# Recognition of an S4 domain protein by a helical minibinder

The target is an RNA-binding S4 domain-containing protein from Alphaproteobacteria, possibly a single domain of it. Its binding site spans β-strands and adjoining loops, with hydrophobic side chains among charged ones.

Target sequence: MPETPTEGLRLDKWLWRARFFKTRGLAAKTAEKGFRLNGERSRKTHALVRPGDVLTFRQGAEVRVVRVRALGTRRGPAPEAATLFEDLDPPTAGAGR

Starting 92-residue minibinder: QQQQQQNLSGGERARQRALAEAFRDRINDFMIRYGSIDFMIRANKLLRRMWRQEELFSPAGRREFLRELMAIAEEAGLDEAALAVLRRWQRQ

In silico complex, binder last:
């Protein structure tokens, strides 16, 4: 039964693992103000995210648009955290690839 | 007169920056409430460009932003509730 590897991770925990917020509490507070998961608005901090999902959320003075690449296993150092997502609109957008 | 302009200009610049920050906050909230992925990416790029160029620190620049944002919202097919919010802000 493969349901565990694909069950997803709580949004607040994933945001914390990916280092968008220093604490899970900050991630939860931000999510409670509203976010979108695959285009659907939600305030549920415990919403499950899965690889392939697209998230939009506020981080300080910015709106981030990211695709979940992986759920991770822990809150690791920044290079590891950066592998957990693809930034669909990086703050340096316009530099191009 | 020159000193009056310097005082008013300095105080007015500080006031306009505060208004720009509040405006950016409202736009960010709008994107979360009403935006599609495509809309938000386009709106973010516009917001970052005009912020970086300090165009949002004046009322004229903020009005121009809203005109461009409305065009993006219409092209992205945002619903009438979203468009009504933008029209209301344009009238302010």
């Amino acid at each position: 039964m493969p349901e565990t590897p694909t069950e997803g991770l709580r949004l607040d925990k994933w945001l914390w693992r990916a280092r968008f917020f220093k604490t899970r509490g900050l991630a939860a507070k931000t999510a409670e103000k509203g976010f979108r998961l695959n285009g659907e608005r939600s305030r549920k901090t415990h919403a499950l995210v899965r690889p392939g999902d697209v998230l939009t959320f506020r981080q300080g003075a910015e709106v981030r648009v990211v695709r979940v690449r992986a759920l991770g296993t822990r809150r690791g150092p920044a290079p590891e955290a950066a592998t957990l997502f693809e930034d669909l609109d990086p703050p340096t957008a316009g530099a191009g690839r | 007169q020159q000193q009056q302009q310097q005082n008013l200009s300095g105080g007015e610049r500080a006031r306009q920056r505060a208004l720009a920050e509040a405006f950016r906050d409202r736009i960010n909230d709008f994107m979360i409430r009403y935006g599609s992925i495509d809309f938000m990416i386009r709106a973010n790029k516009l917001l970052r460009r005009m912020w970086r160029q300090e165009e949002l620190f004046s009322p004229a620049g903020r009005r121009e932003f809203l005109r461009e944002l409305m065009a993006i919202a219409e092209e992205a097919g945002l619903d009438e509730a979203a468009l009504a919010v933008l029209r209301r802000w344009q009238r302010q």

Binder helix 2 lies against target G34 to R36, T56 to R58 and V63, while helix 3 reaches target V65, D89 and P91. Each candidate adds mutations to the incumbent, the best design so far. All structures and binding effects described here are computed, not measured.

## The contact faces of helices 2 and 3

The first candidate, I32K with I41F, is predicted to bind far worse than the start. Binder I32 normally nestles among target G34, F35, T56, F57 and V63, and binder I41 rests against target V65 and D89. Burying a lysine's charge is a plausible cost, but the candidate cannot be placed reliably, so its contacts are unknown.

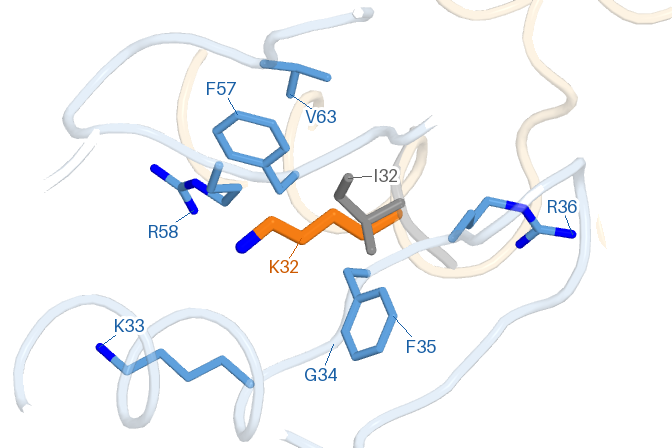
I32K, overlaid on the incumbent's pose near target F35, F57 and V63, with the old side chain gray, the new one orange and target residues blue. Only one of the repeated predictions is pictured each time, with dashes for its possible hydrogen bonds; only those that persist from model to model count as bonds in the text.

Y34H with I41A also makes the modelled interaction far weaker, leaving no dependable binding geometry. Binder Y34 only grazes target R36, so suspicion falls on the alanine, which may be too short to reach target V65 and D89.

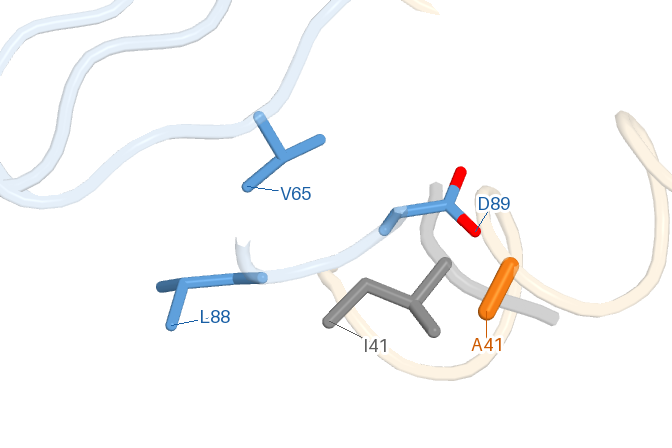
I41A beside target V65, L88 and D89.

## Helix 2 along the target's strands

Predicted affinity is lower with N28T and R33A. The threonine hydrogen-bonds to target R58 but gives up the asparagine's bond to the backbone of target A61. The alanine keeps a backbone bond to target R36 and removes a positive charge near target R41. That removal should be harmless, making N28T the likelier cause.

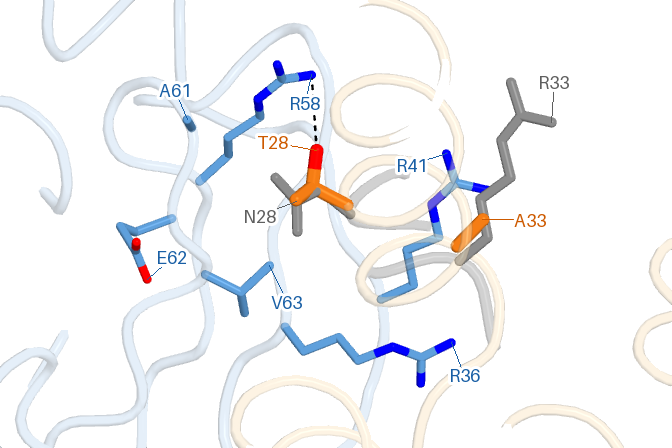
N28T and R33A with target R36, R41, R58 and A61.

R24G with M31Q gives a poorer predicted binder. The glycine loses contact with target A61, the glutamine only brushes target V63 where methionine packed, and binder I32 also parts from that valine. Thinner hydrophobic cover and glycine's tendency to loosen a helix could both contribute.

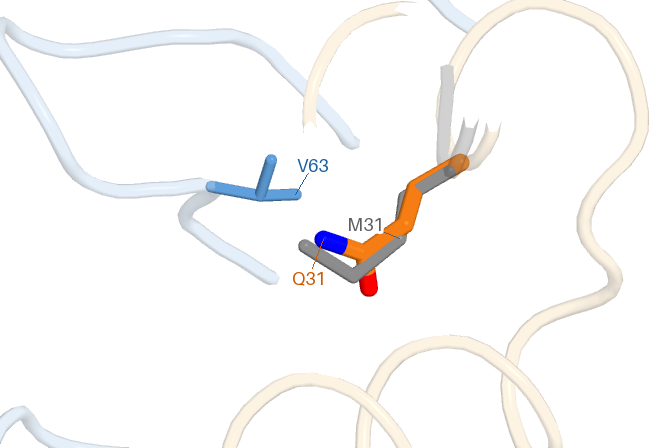
M31Q next to target V63.

The candidate carrying R33E and I37V is predicted to bind better and becomes the incumbent. Binder R33 sat close to the like charge of target R41; glutamate instead lies against that arginine and forms a salt bridge, retaining the backbone bond to target R36. In helix 3, position 37 shifts its contact from target V54 to V65. Turning repulsion into attraction is the natural explanation, although the valine's share is not isolated.

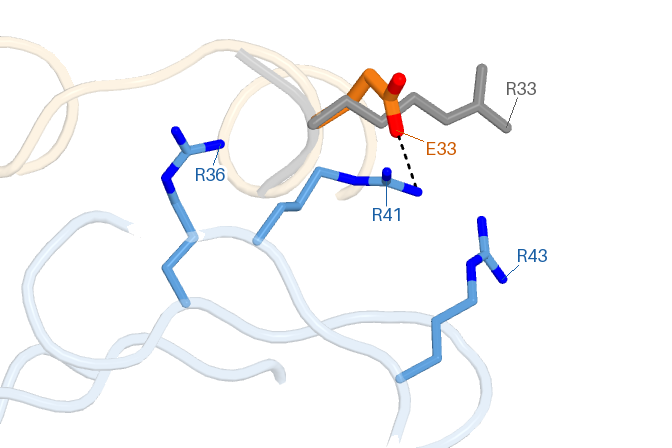
R33E with target R36, R41 and R43.

Against this incumbent, I32L with E33R weakens the modelled interaction. The reversion replaces the salt bridge to target R41 with like charges again, while the leucine loses target G34 and F35 and touches R58. Charge and side-chain shape may both matter, and a new salt bridge from binder R48 to target E62 does not compensate.

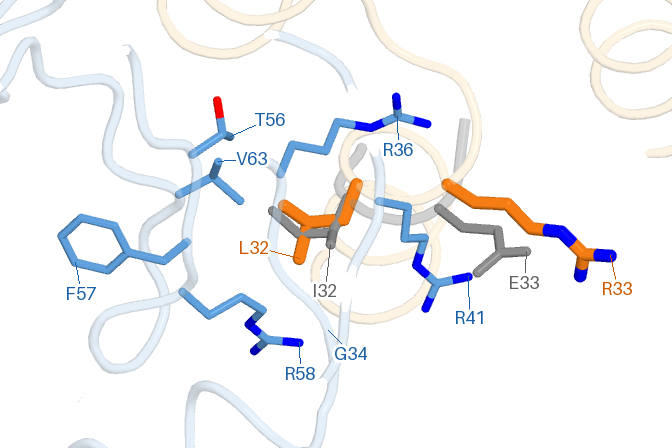
I32L and E33R among target G34, R36, R41, F57 and R58.

## Helix 3 and the loop around target D89

M40E with R48I is far less likely to bind, by the model, and no trustworthy pose emerges. In the incumbent, M40 lies against target T56, while R48 pairs with target D89, hydrogen-bonds to its backbone and leans on target P91. The mutations put a charge in a largely nonpolar setting and remove one that has a partner; either could be costly.

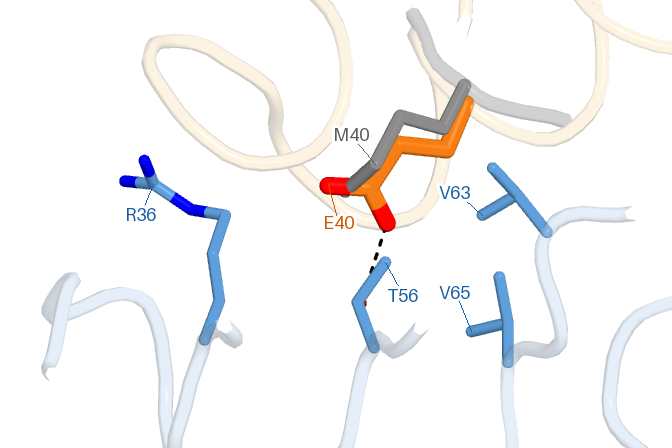
M40E near target R36, T56, V63 and V65.

I41L and N44L together lower predicted affinity. Binder L41 touches target V65 and L88 as well as D89, but L44 can only rest against target V63 and D89, where asparagine hydrogen-bonded to both. Added nonpolar contact apparently cannot repay the loss of those bonds.

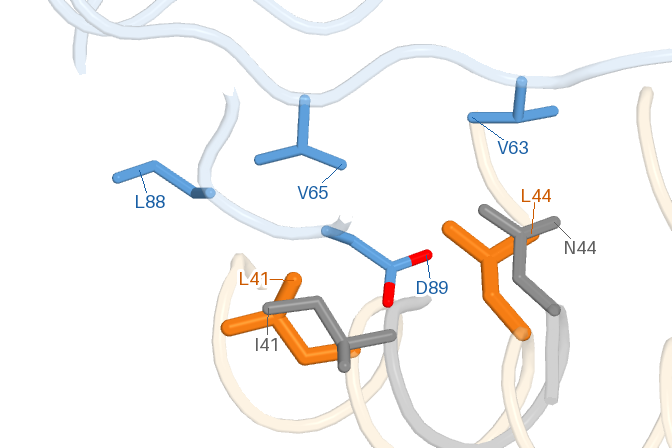
I41L and N44L facing target V63, V65, L88 and D89.

## The surroundings of target R58

With N28I and I32M, the modelled interaction becomes much weaker. The isoleucine touches target R58, A61 and V63 but cannot hydrogen-bond to the A61 backbone, and the methionine loses target G34. N28T sacrificed the same bond, which suggests that the asparagine's amide matters, though neither mutation is tested alone.

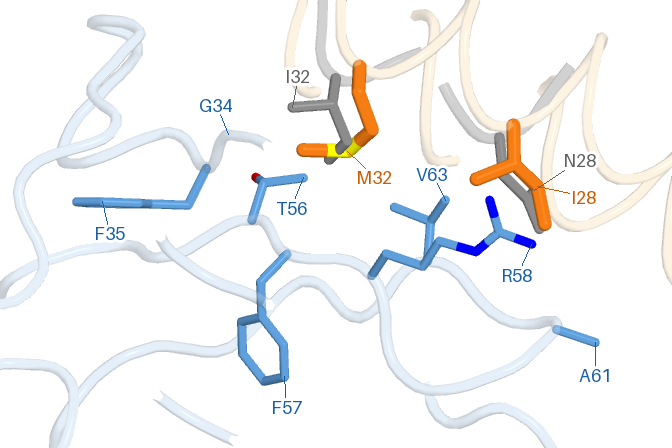
I32M and N28I with target G34, F35, R58, A61 and V63.

D29I with I41L is a far poorer predicted binder. The aspartate's salt bridge to target R58 dwindles to a glancing contact, binder N28 stops packing against that arginine, and binder I32 leaves target V63 while gaining R58. The leucine adds contact with target V65. Losing the charge pair is the most evident explanation, but I41L may contribute.

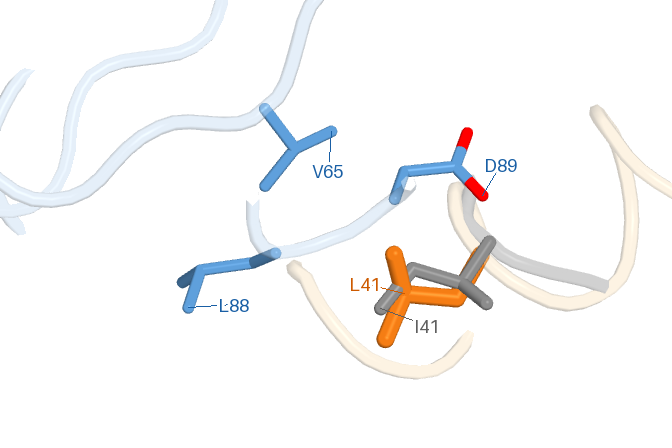
I41L beside target V65, L88 and D89.

## The turn between the helices and its flanks

Predicted affinity falls steeply with E33Q and N44H. Glutamine still hydrogen-bonds to target R41 but offers no opposite charge. Histidine preserves the bonds to target D89 and the V63 backbone, so the contacts do not fully explain a drop this large.

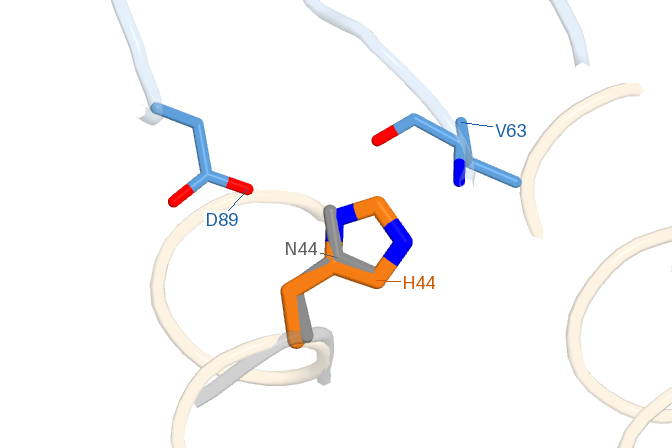
N44H with target V63 and D89.

G35A with N44S is likewise predicted to bind far worse. In the binder's turn, alanine keeps glycine's backbone bond to target R36, whereas serine scarcely reaches target V63 and D89 and bonds to neither. Serine is probably too short, and alanine may also strain the turn.

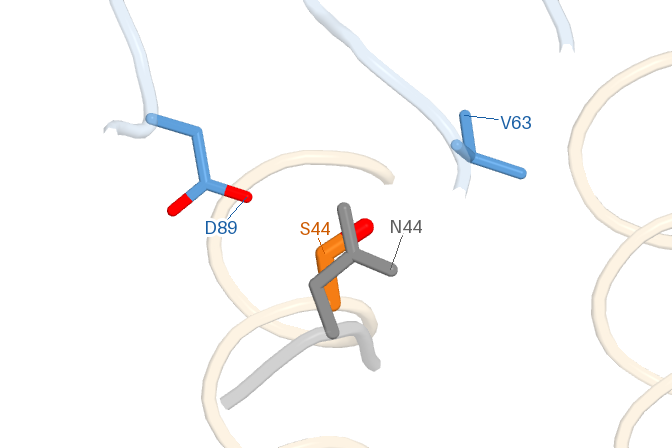
N44S with target V63 and D89.

Combining G35E and I41N makes binding far less likely, by the model, with no reliable placement. The incumbent's G35 bonds through its backbone to target R36, and its I41 contacts target D89. The turn may need glycine's flexibility, and asparagine may be too polar for helix 3 at this point.

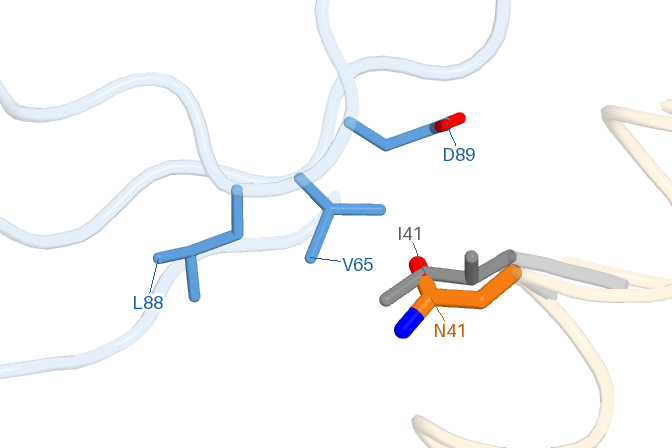
I41N, overlaid on the incumbent's pose near target V65, L88 and D89.

## The charged edges and the patch between them

E33I with R48M has far lower predicted affinity, and the model settles on no convincing arrangement. Neither nonpolar replacement can reproduce the incumbent's salt bridges to target R41 and D89, which plausibly help to orient the helices.

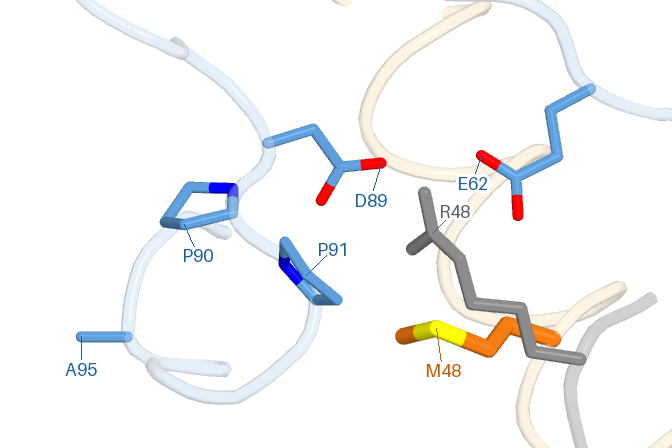
R48M near target E62, D89, P90 and P91.

I32M with R48K greatly weakens the modelled interaction. Methionine again loses target G34. Lysine retains the salt bridge to target D89 but loses the bond to its backbone and the contact with target P91. Conserving hydrophobicity and charge seems insufficient when the shapes change.

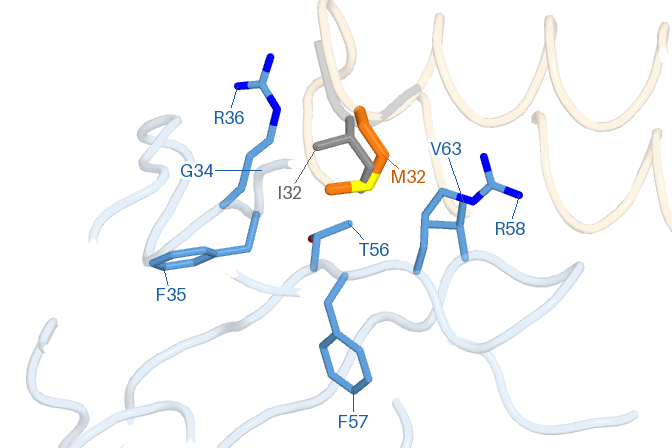
I32M among target G34, F35, T56, F57, R58 and V63.

E33D with R48A is predicted to bind worse. Aspartate keeps the salt bridge to target R41 without packing against it, and alanine makes no lasting target contact. Binder K45 now pairs with target D89, which may explain why the loss is milder than in other candidates that replace R48.

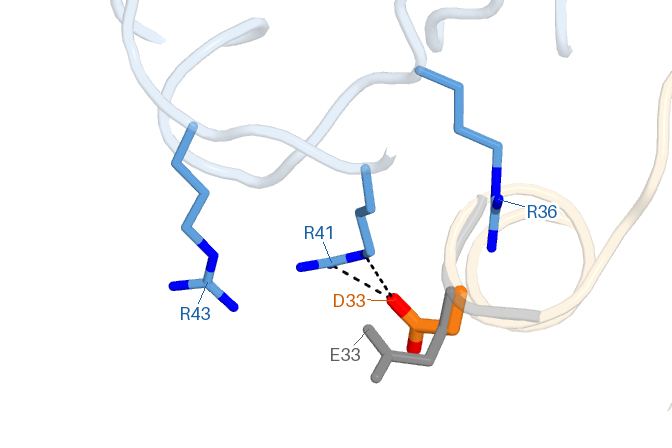
E33D with target R36, R41 and R43.

M31F with M40V raises predicted affinity and becomes the incumbent. Phenylalanine takes over methionine's contact with target V63, and valine touches target V65 as well as T56. Elsewhere, binder I32 gains target R58, binder I41 gains target V65 and binder K45 pairs with target D89, while binder R24 leaves target A61. Less flexible hydrophobic side chains may seat the helices more snugly, though the credit cannot be divided.

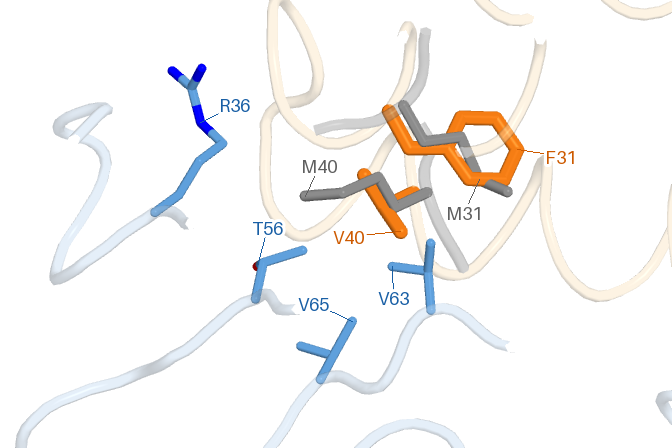
M40V and M31F against target R36, T56, V63 and V65.

## The interface as a whole

The best design carries M31F, R33E, I37V and M40V. It is predicted to bind far better than the start, and its interface is modelled with confidence.

Final sequence: QQQQQQNLSGGERARQRALAEAFRDRINDFFIEYGSVDFVIRANKLLRRMWRQEELFSPAGRREFLRELMAIAEEAGLDEAALAVLRRWQRQ

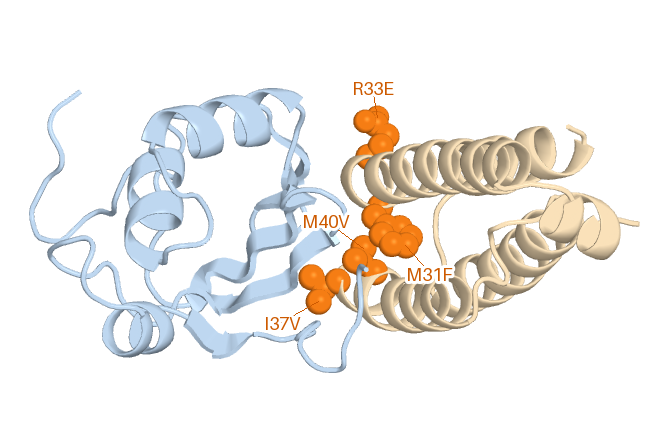
The final complex, with the target pale blue, the binder pale orange and side chains that differ from the start as orange spheres.

The predictions favor a hydrophobic center on the binder: I32 reaching target G34, F35 and F57, F31 on target V63, V40 over target T56 and V65, and I41 beside target V65 and L88. Around it, they favor asparagines at binder positions 28 and 44, whose amides reach the target backbone, and glycine in the turn at 35. Complementary charges complete the interface, with binder D25 and D29 facing target R58, binder E33 facing target R41, and binder K45 and R48 facing target D89.

Because the mutations come in pairs, preferences at single positions remain inferences. On that footing, the predictions argue against charged or polar side chains in the hydrophobic center, a positive charge opposite target R41, and nonpolar replacements for residues that make salt bridges or side-chain hydrogen bonds. Even close substitutes for binder I32, N44 and R48 appear only in poorer predicted binders.